Scientist: A tyrosine on one of the target's helices meets the backbone of our 64-residue minibinder in the starting model. The target is a gluconate 2-dehydrogenase subunit 3 family protein from Actinomycetes, possibly a single domain of it.

Target: MSTLSTYQRDTFARLADVLIPATGSLPTATGAGTQDGLIDDALSYRPDLAEAFTRALELTVDTEATVAVELLASSHPEEFFALTLLTTGAYYLSPTVRETLKYHQGTPRPVHDDVETYVDMLESVVERGPLYRATD

Starting binder: MPEGMRRFMERMIKELEEKEEKMSEEDKEALRFAKREVKKGNSSMYLITLLILGALAAKYLFPQ

In silico complex, binder last:
Amino acid sequence: MSTLSTYQRDTFARLADVLIPATGSLPTATGAGTQDGLIDDALSYRPDLAEAFTRALELTVDTEATVAVELLASSHPEEFFALTLLTTGAYYLSPTVRETLKYHQGTPRPVHDDVETYVDMLESVVERGPLYRATD
Amino acid sequence: MPEGMRRFMERMIKELEEKEEKMSEEDKEALRFAKREVKKGNSSMYLITLLILGALAAKYLFPQ
């Protein structure tokens, strides 16, 4: 599996923040450090998606990130699937994300805050098992 | 909800349903919530729906 170039990593970071913006107390994808190591881990667990992921970055390298995500979603479903699945998978490896979910467990939520209202459900899914198998 | 994101979520749900027999009851409930929200198309809920589907995918669609 090839390591992402700096150019590919910068492109990924821009797209990732469109996919996962900051919401309530949860960080953006780059705020979680998704582009720094975590995406490489996700790719190592799903190498079958690496080619489509790379094509997503190539198709969008010169395109504004919001427009780029819309282009992938509308016209490049295989590339969009790989990008989005790998981004969300990598996001949940973040210690920052995991700690944020643990900190908010049992905290009352405003009725009108969509993300904060469902934090307990999200935390329950994350905490009930390892997201990836640990290896020595 | 943008059509491309809905299409992505529907595909994710279909793949997760293939793993449903391995899921805890709580994870099944989270999947049912996500299916309901995708059907409704409520754009105010799309981010939490994506986050829930992503967490389930990390547990069931990546190798152990």

Colleague: That is the target's Tyr92. Every structure and every effect on binding here is a computational call, not a measurement.

Scientist: The first step is K59D. Binder Lys59 lies against target Val125 and Leu131 and hydrogen-bonds to the Val125 backbone. Does the variant bind more tightly or more loosely?

Colleague: More loosely, by prediction. Asp59 bonds to target His112 instead, the binder shifts, and its first helix loses contact with target Ala73, Ser74 and Phe80. A short acid probably cannot replace lysine's long reach. The start remains the parent sequence, our best so far.

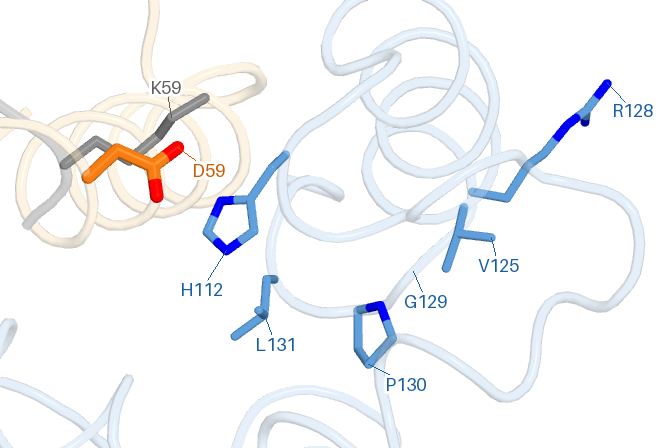
K59D near target His112, Val125 and Leu131, with the old side chain gray, the new one orange and target residues blue. Each close-up shows one of several predicted models, with close polar atoms joined by dashes; the discussion ignores those that don't recur across predictions.

Scientist: Binder Asp27 only grazes target Val125. Could D27Q cost some grip?

Colleague: No, the predicted grip tightens. Gln27 rests on Val125 and hydrogen-bonds to its backbone, while binder Lys59 lets go of that residue. The longer, neutral side chain likely brings a donor within reach, something aspartate lacks. D27Q joins the parent sequence.

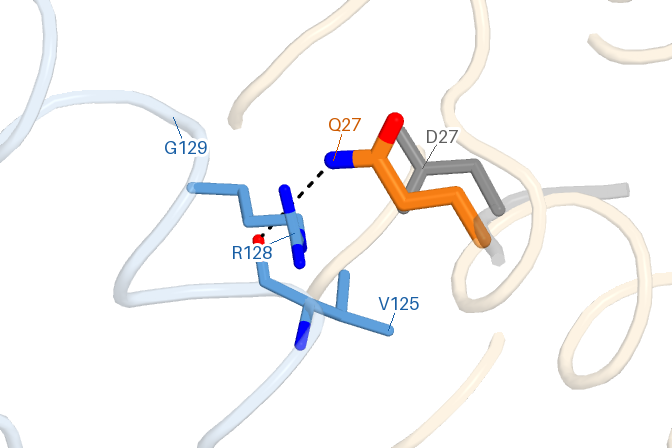
D27Q beside target Val125, Arg128 and Gly129.

Scientist: Binder Arg11 forms a salt bridge with target Glu78 and leans on Phe81, Glu26 touches target Ser124, and Leu61 makes a backbone hydrogen bond to target Arg46. What's the likely effect of R11V, E26G and L61N together?

Colleague: Likely a large loss in binding, so none is kept. No reliable pose emerges. Valine cannot make the salt bridge and glycine may weaken the second helix, but the blame cannot be divided.

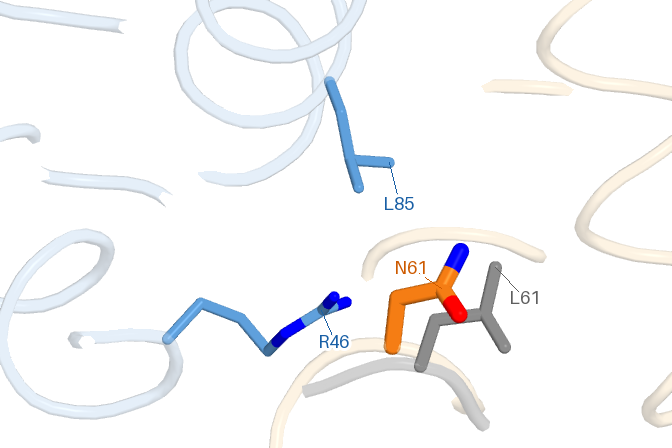
L61N with target Arg46 and Leu85.

Scientist: Take E26A, L51M and L61M. Binder Glu26 and Leu61 sit as before, and Leu51 touches target Leu122, its backbone bonded to Tyr92. Does the binder hold on any differently?

Colleague: Yes, it is predicted to lose much of its hold, and the set is dropped. Ala26 hardly reaches Ser124. Met51 lies against target Tyr91, Tyr92 and Tyr118 without the backbone bond, while Met61 keeps its bond and adds target Leu85. No single mutation can be held responsible.

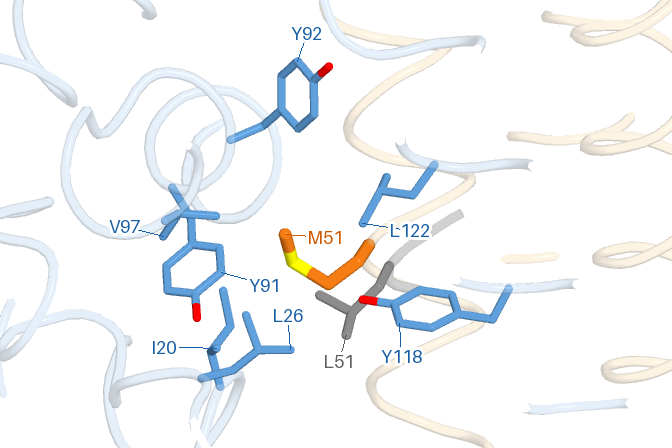
L51M among target Tyr91, Tyr92, Tyr118 and Leu122.

Scientist: Binder Phe62 nestles among target Ala42, Arg46, Leu85, Leu86 and Gly89. Is F62L tighter or looser than the parent sequence?

Colleague: Looser, as modelled, so Phe62 stays. Leu62 keeps Ala42 and Gly89 and finds target Tyr45, but gives up Arg46 and both leucines. The broad ring probably spans this hollow better.

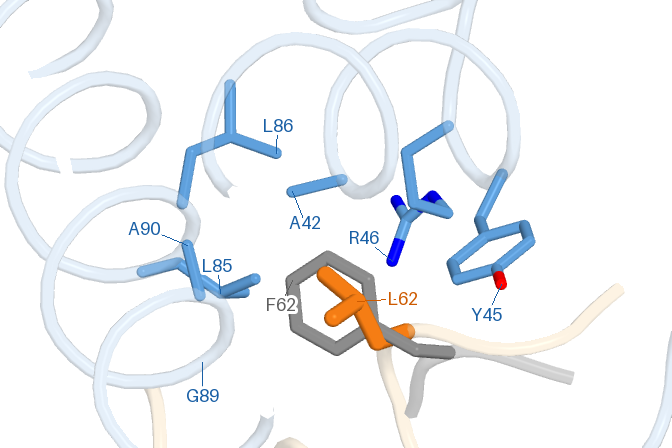
F62L with target Ala42, Tyr45, Arg46, Leu85 and Gly89.

Scientist: Could L61Y alone loosen the grip, given binder Leu61's backbone bond to target Arg46?

Colleague: Yes, the computed grip loosens, and we keep leucine. Tyr61 only brushes Arg46, binder Phe62 leaves target Leu85, and binder Gln27 leaves target Val125. Tyrosine may alter how the end of the helix sits.

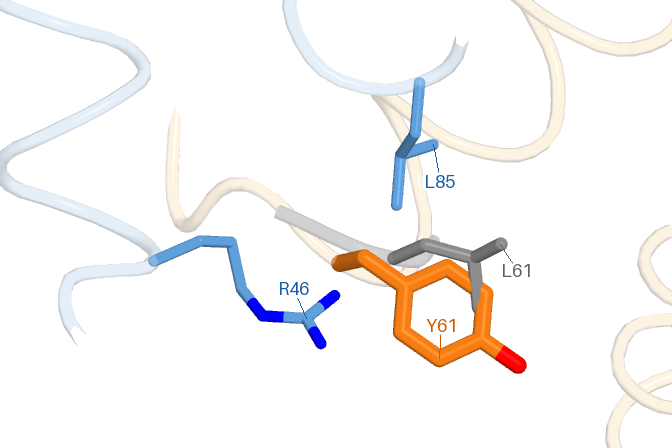
L61Y near target Arg46 and Leu85.

Scientist: And the likely effect of L61A, at that same binder position facing target Arg46?

Colleague: Likely a large loss, so it is set aside. Ala61 retains the backbone bond, and the contacts don't explain the drop. With both a larger and a smaller residue faring worse, leucine's shape may help support the binder itself.

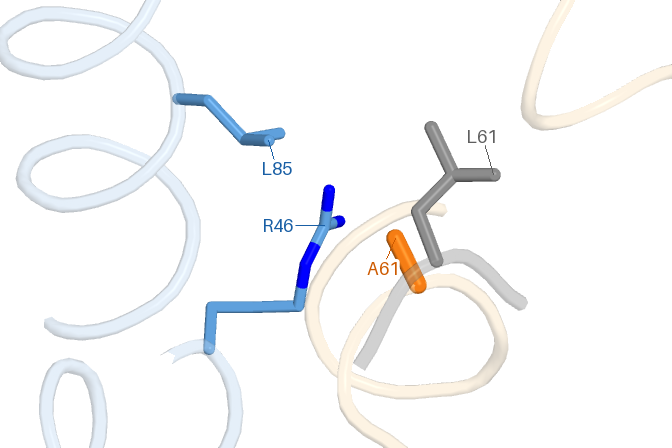
L61A near target Arg46 and Leu85.

Scientist: Binder Leu47 rests on target Pro21 and Thr23. If we swap in L47F, does the hold change?

Colleague: Yes, the predicted hold weakens, and leucine stays. Phe47 touches the same residues, so the contacts offer little explanation. A rigid ring may suit this target loop less well.

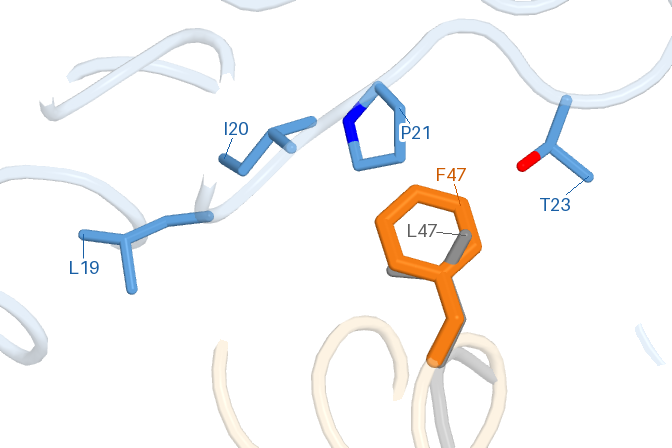
L47F against target Pro21 and Thr23.

Scientist: What about L47Y, replacing the same leucine on target Pro21 and Thr23: tighter or looser?

Colleague: Looser in the prediction, so it isn't adopted. Tyr47 keeps Pro21 but loses Thr23. Both aromatics fall short, which suggests a preference for a smaller aliphatic side chain.

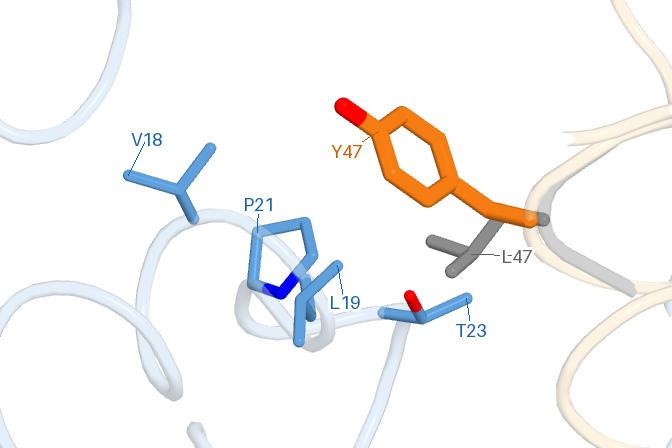
L47Y beside target Pro21 and Thr23.

Scientist: Binder Phe8 covers target Phe80, Phe81, Thr84 and Leu85. Could F8I cost some grip?

Colleague: Yes, the modelled grip slackens, and the parent sequence stands. Ile8 keeps those contacts except Leu85. Isoleucine branches close to the backbone, which may be awkward in this helix.

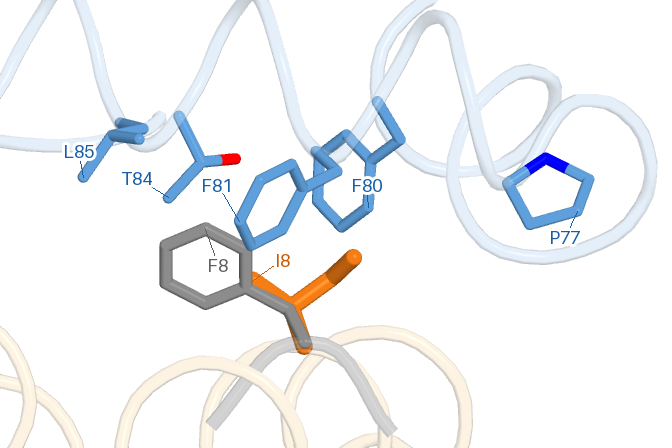
F8I facing target Phe80, Phe81, Thr84 and Leu85.

Scientist: Binder Met1 has no lasting contact with the target. What's the likely effect of M1I?

Colleague: Likely a loss, so Met1 stays. Ile1 makes no steady contact either, and the interface gives no explanation.

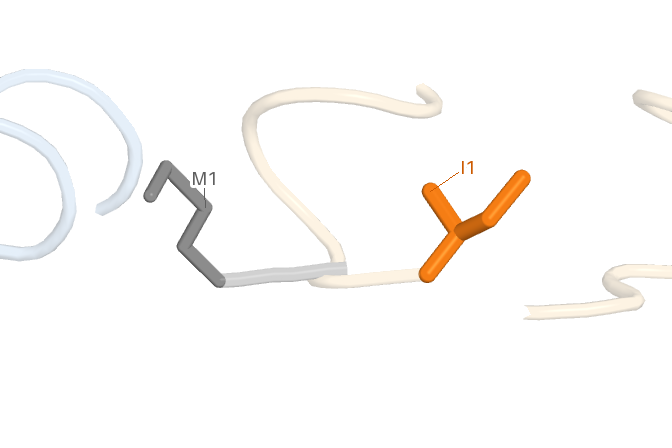
M1I, with the old binder laid onto the new pose and no target residue close enough to draw.

Scientist: Binder Leu51 touches target Leu122 and has that backbone bond to Tyr92. Does L51A hold on any differently?

Colleague: Not really; the predicted hold is about the same, and the parent sequence is unchanged. Ala51 simply rests on Tyr92. Binder Leu50 and Ala55 lose contacts, while binder Glu15 gains a salt bridge to target Arg46. These changes may offset each other, and leucine seems dispensable here.

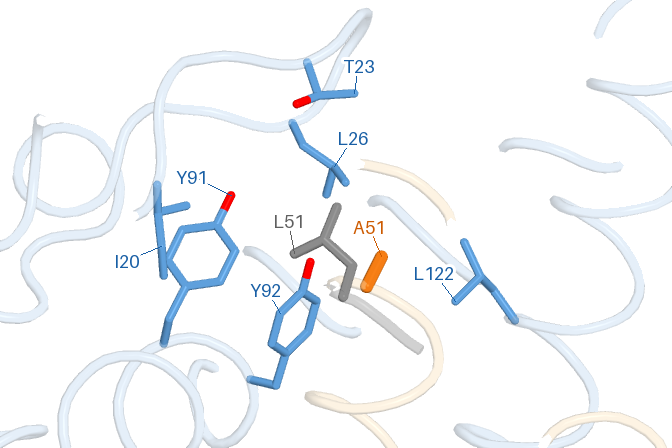
L51A near target Tyr91, Tyr92 and Leu122.

Scientist: Binder Leu56 sits against target Val125. Does L56D bind more tightly or more loosely?

Colleague: Far more loosely, by prediction, and it is discarded. The variant has no trustworthy pose. Pressing a charge against valine probably strips away water without supplying a polar partner.

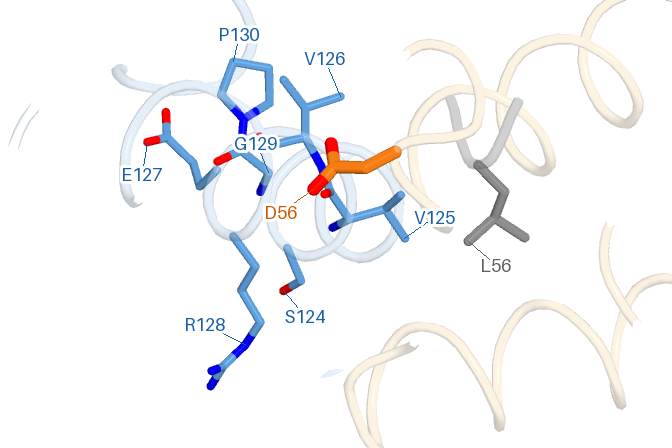
L56D near target Val125 and Val126, with the variant laid onto the earlier design's pose.

Scientist: Back to binder Phe8, on target Phe80, Phe81, Thr84 and Leu85. Could F8A cost some grip?

Colleague: No, the computed grip tightens. Ala8 touches only Phe80, but elsewhere binder Glu15 pairs with target Arg46, Leu51 settles on target Tyr92 and Ala58 meets target Gly89. A small residue may let the helices seat better, where isoleucine perhaps remains too bulky and lacks the ring's coverage. F8A enters the parent sequence alongside D27Q.

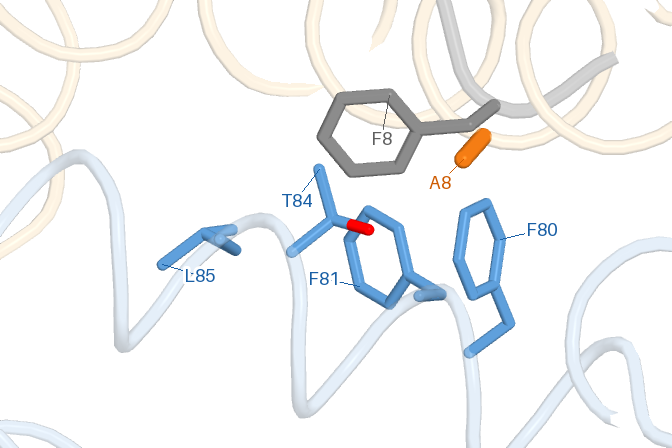
F8A facing target Phe80, Phe81, Thr84 and Leu85.

Scientist: Binder Glu3 has no steady partner on the target. What's the likely effect of E3K?

Colleague: Likely no real change, and it isn't carried forward. Lys3 also stays clear of the target, though binder Lys59 now touches target Arg128. The charge is probably too far from the interface to matter.

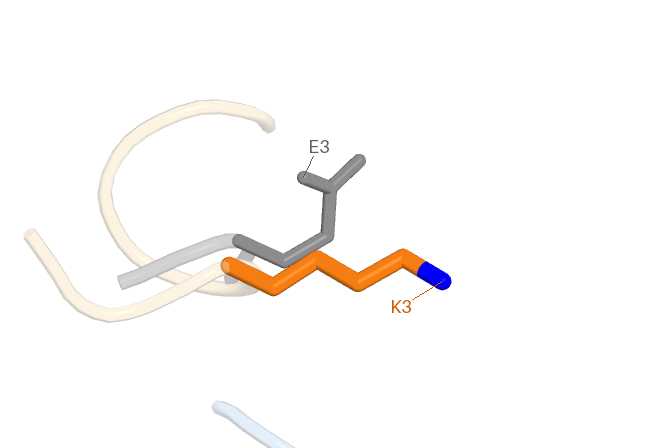
E3K, with no target residue near enough to draw.

Scientist: Binder Ala30 touches target Met121, Leu61 has its backbone bond to target Arg46, and Gln64 lies on target Tyr45. With A30D, L61Y and Q64Y, does the hold change?

Colleague: Yes, the predicted hold is far weaker, so all are dropped. The binder shifts, Asp30 bonds to target Tyr103 and the Val111 backbone, and both new tyrosines only skim the surface. Binder Phe62 loses Arg46 and Leu85. A charge facing Met121 may be unwelcome, but L61Y already fared worse alone, so the cause is uncertain.

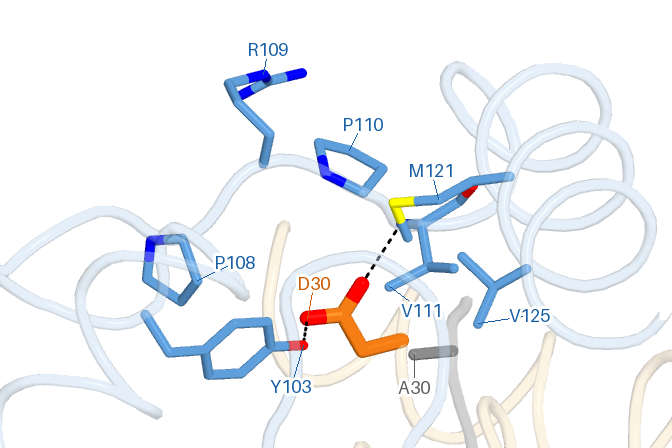
A30D with target Tyr103, Val111 and Met121.

Scientist: Binder Ser24 grazes target Gly129, Phe33 lies on target Tyr118 and Met121, and Leu51 meets target Tyr91 and Tyr92, with its backbone bond to the latter. Do S24E, F33V and L51R together bind more tightly or more loosely?

Colleague: More tightly, the prediction says, and all three join the parent sequence. Glu24 forms a salt bridge with target Arg128. Val33 keeps Tyr118 and Met121, and nearby binder Glu37 now hydrogen-bonds to Tyr118. Arg51 runs along target Leu26, Tyr91, Tyr92 and Leu122, bonding to Tyr91 and the backbones of Pro21 and Pro27. Its long stem and polar tip plausibly suit a greasy pocket edged with carbonyls, in a way leucine, alanine and methionine cannot. Still, no mutation is isolated, so the credit belongs to the set.

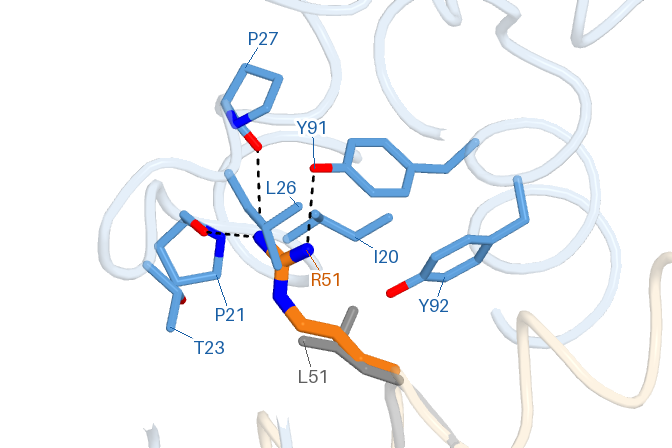
L51R among target Pro21, Leu26, Pro27, Tyr91 and Tyr92.

Scientist: Which design comes out best overall?

Colleague: That one, carrying F8A, S24E, D27Q, F33V and L51R. It is predicted to bind far better than the start, with a confidently modelled interface.

Final binder: MPEGMRRAMERMIKELEEKEEKMEEEQKEALRVAKREVKKGNSSMYLITLRILGALAAKYLFPQ

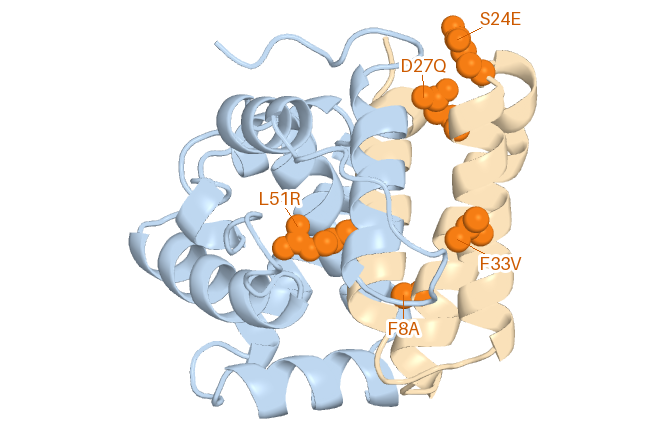
The final complex, target pale blue and binder pale orange, with side chains that differ from the start as orange spheres.

Scientist: So what does this target want from a binder?

Colleague: The predictions favor a nonpolar center with well-placed polar partners around it. On the binder, that means Phe62 in the hollow by target Arg46 and Gly89, Leu56 on target Val125, Leu47 on target Pro21, and leucine at 61. Position 8, facing target Phe80, does best with alanine, despite touching less.

For polar contacts, they favor Gln27 and Lys59, long donors that reach the target's backbone between Val125 and Pro130. They also favor Glu24 by target Arg128, Val33 on target Tyr118 and Arg51 by target Tyr91, though only as a group. Binder Arg11 and Glu15 pair with target Glu78 and Arg46, but neither is tested alone.

They weigh against aspartate at binder positions 56 and 59, aromatics at 47, isoleucine at 1 or 8, leucine at 62, and alanine or tyrosine in place of Leu61.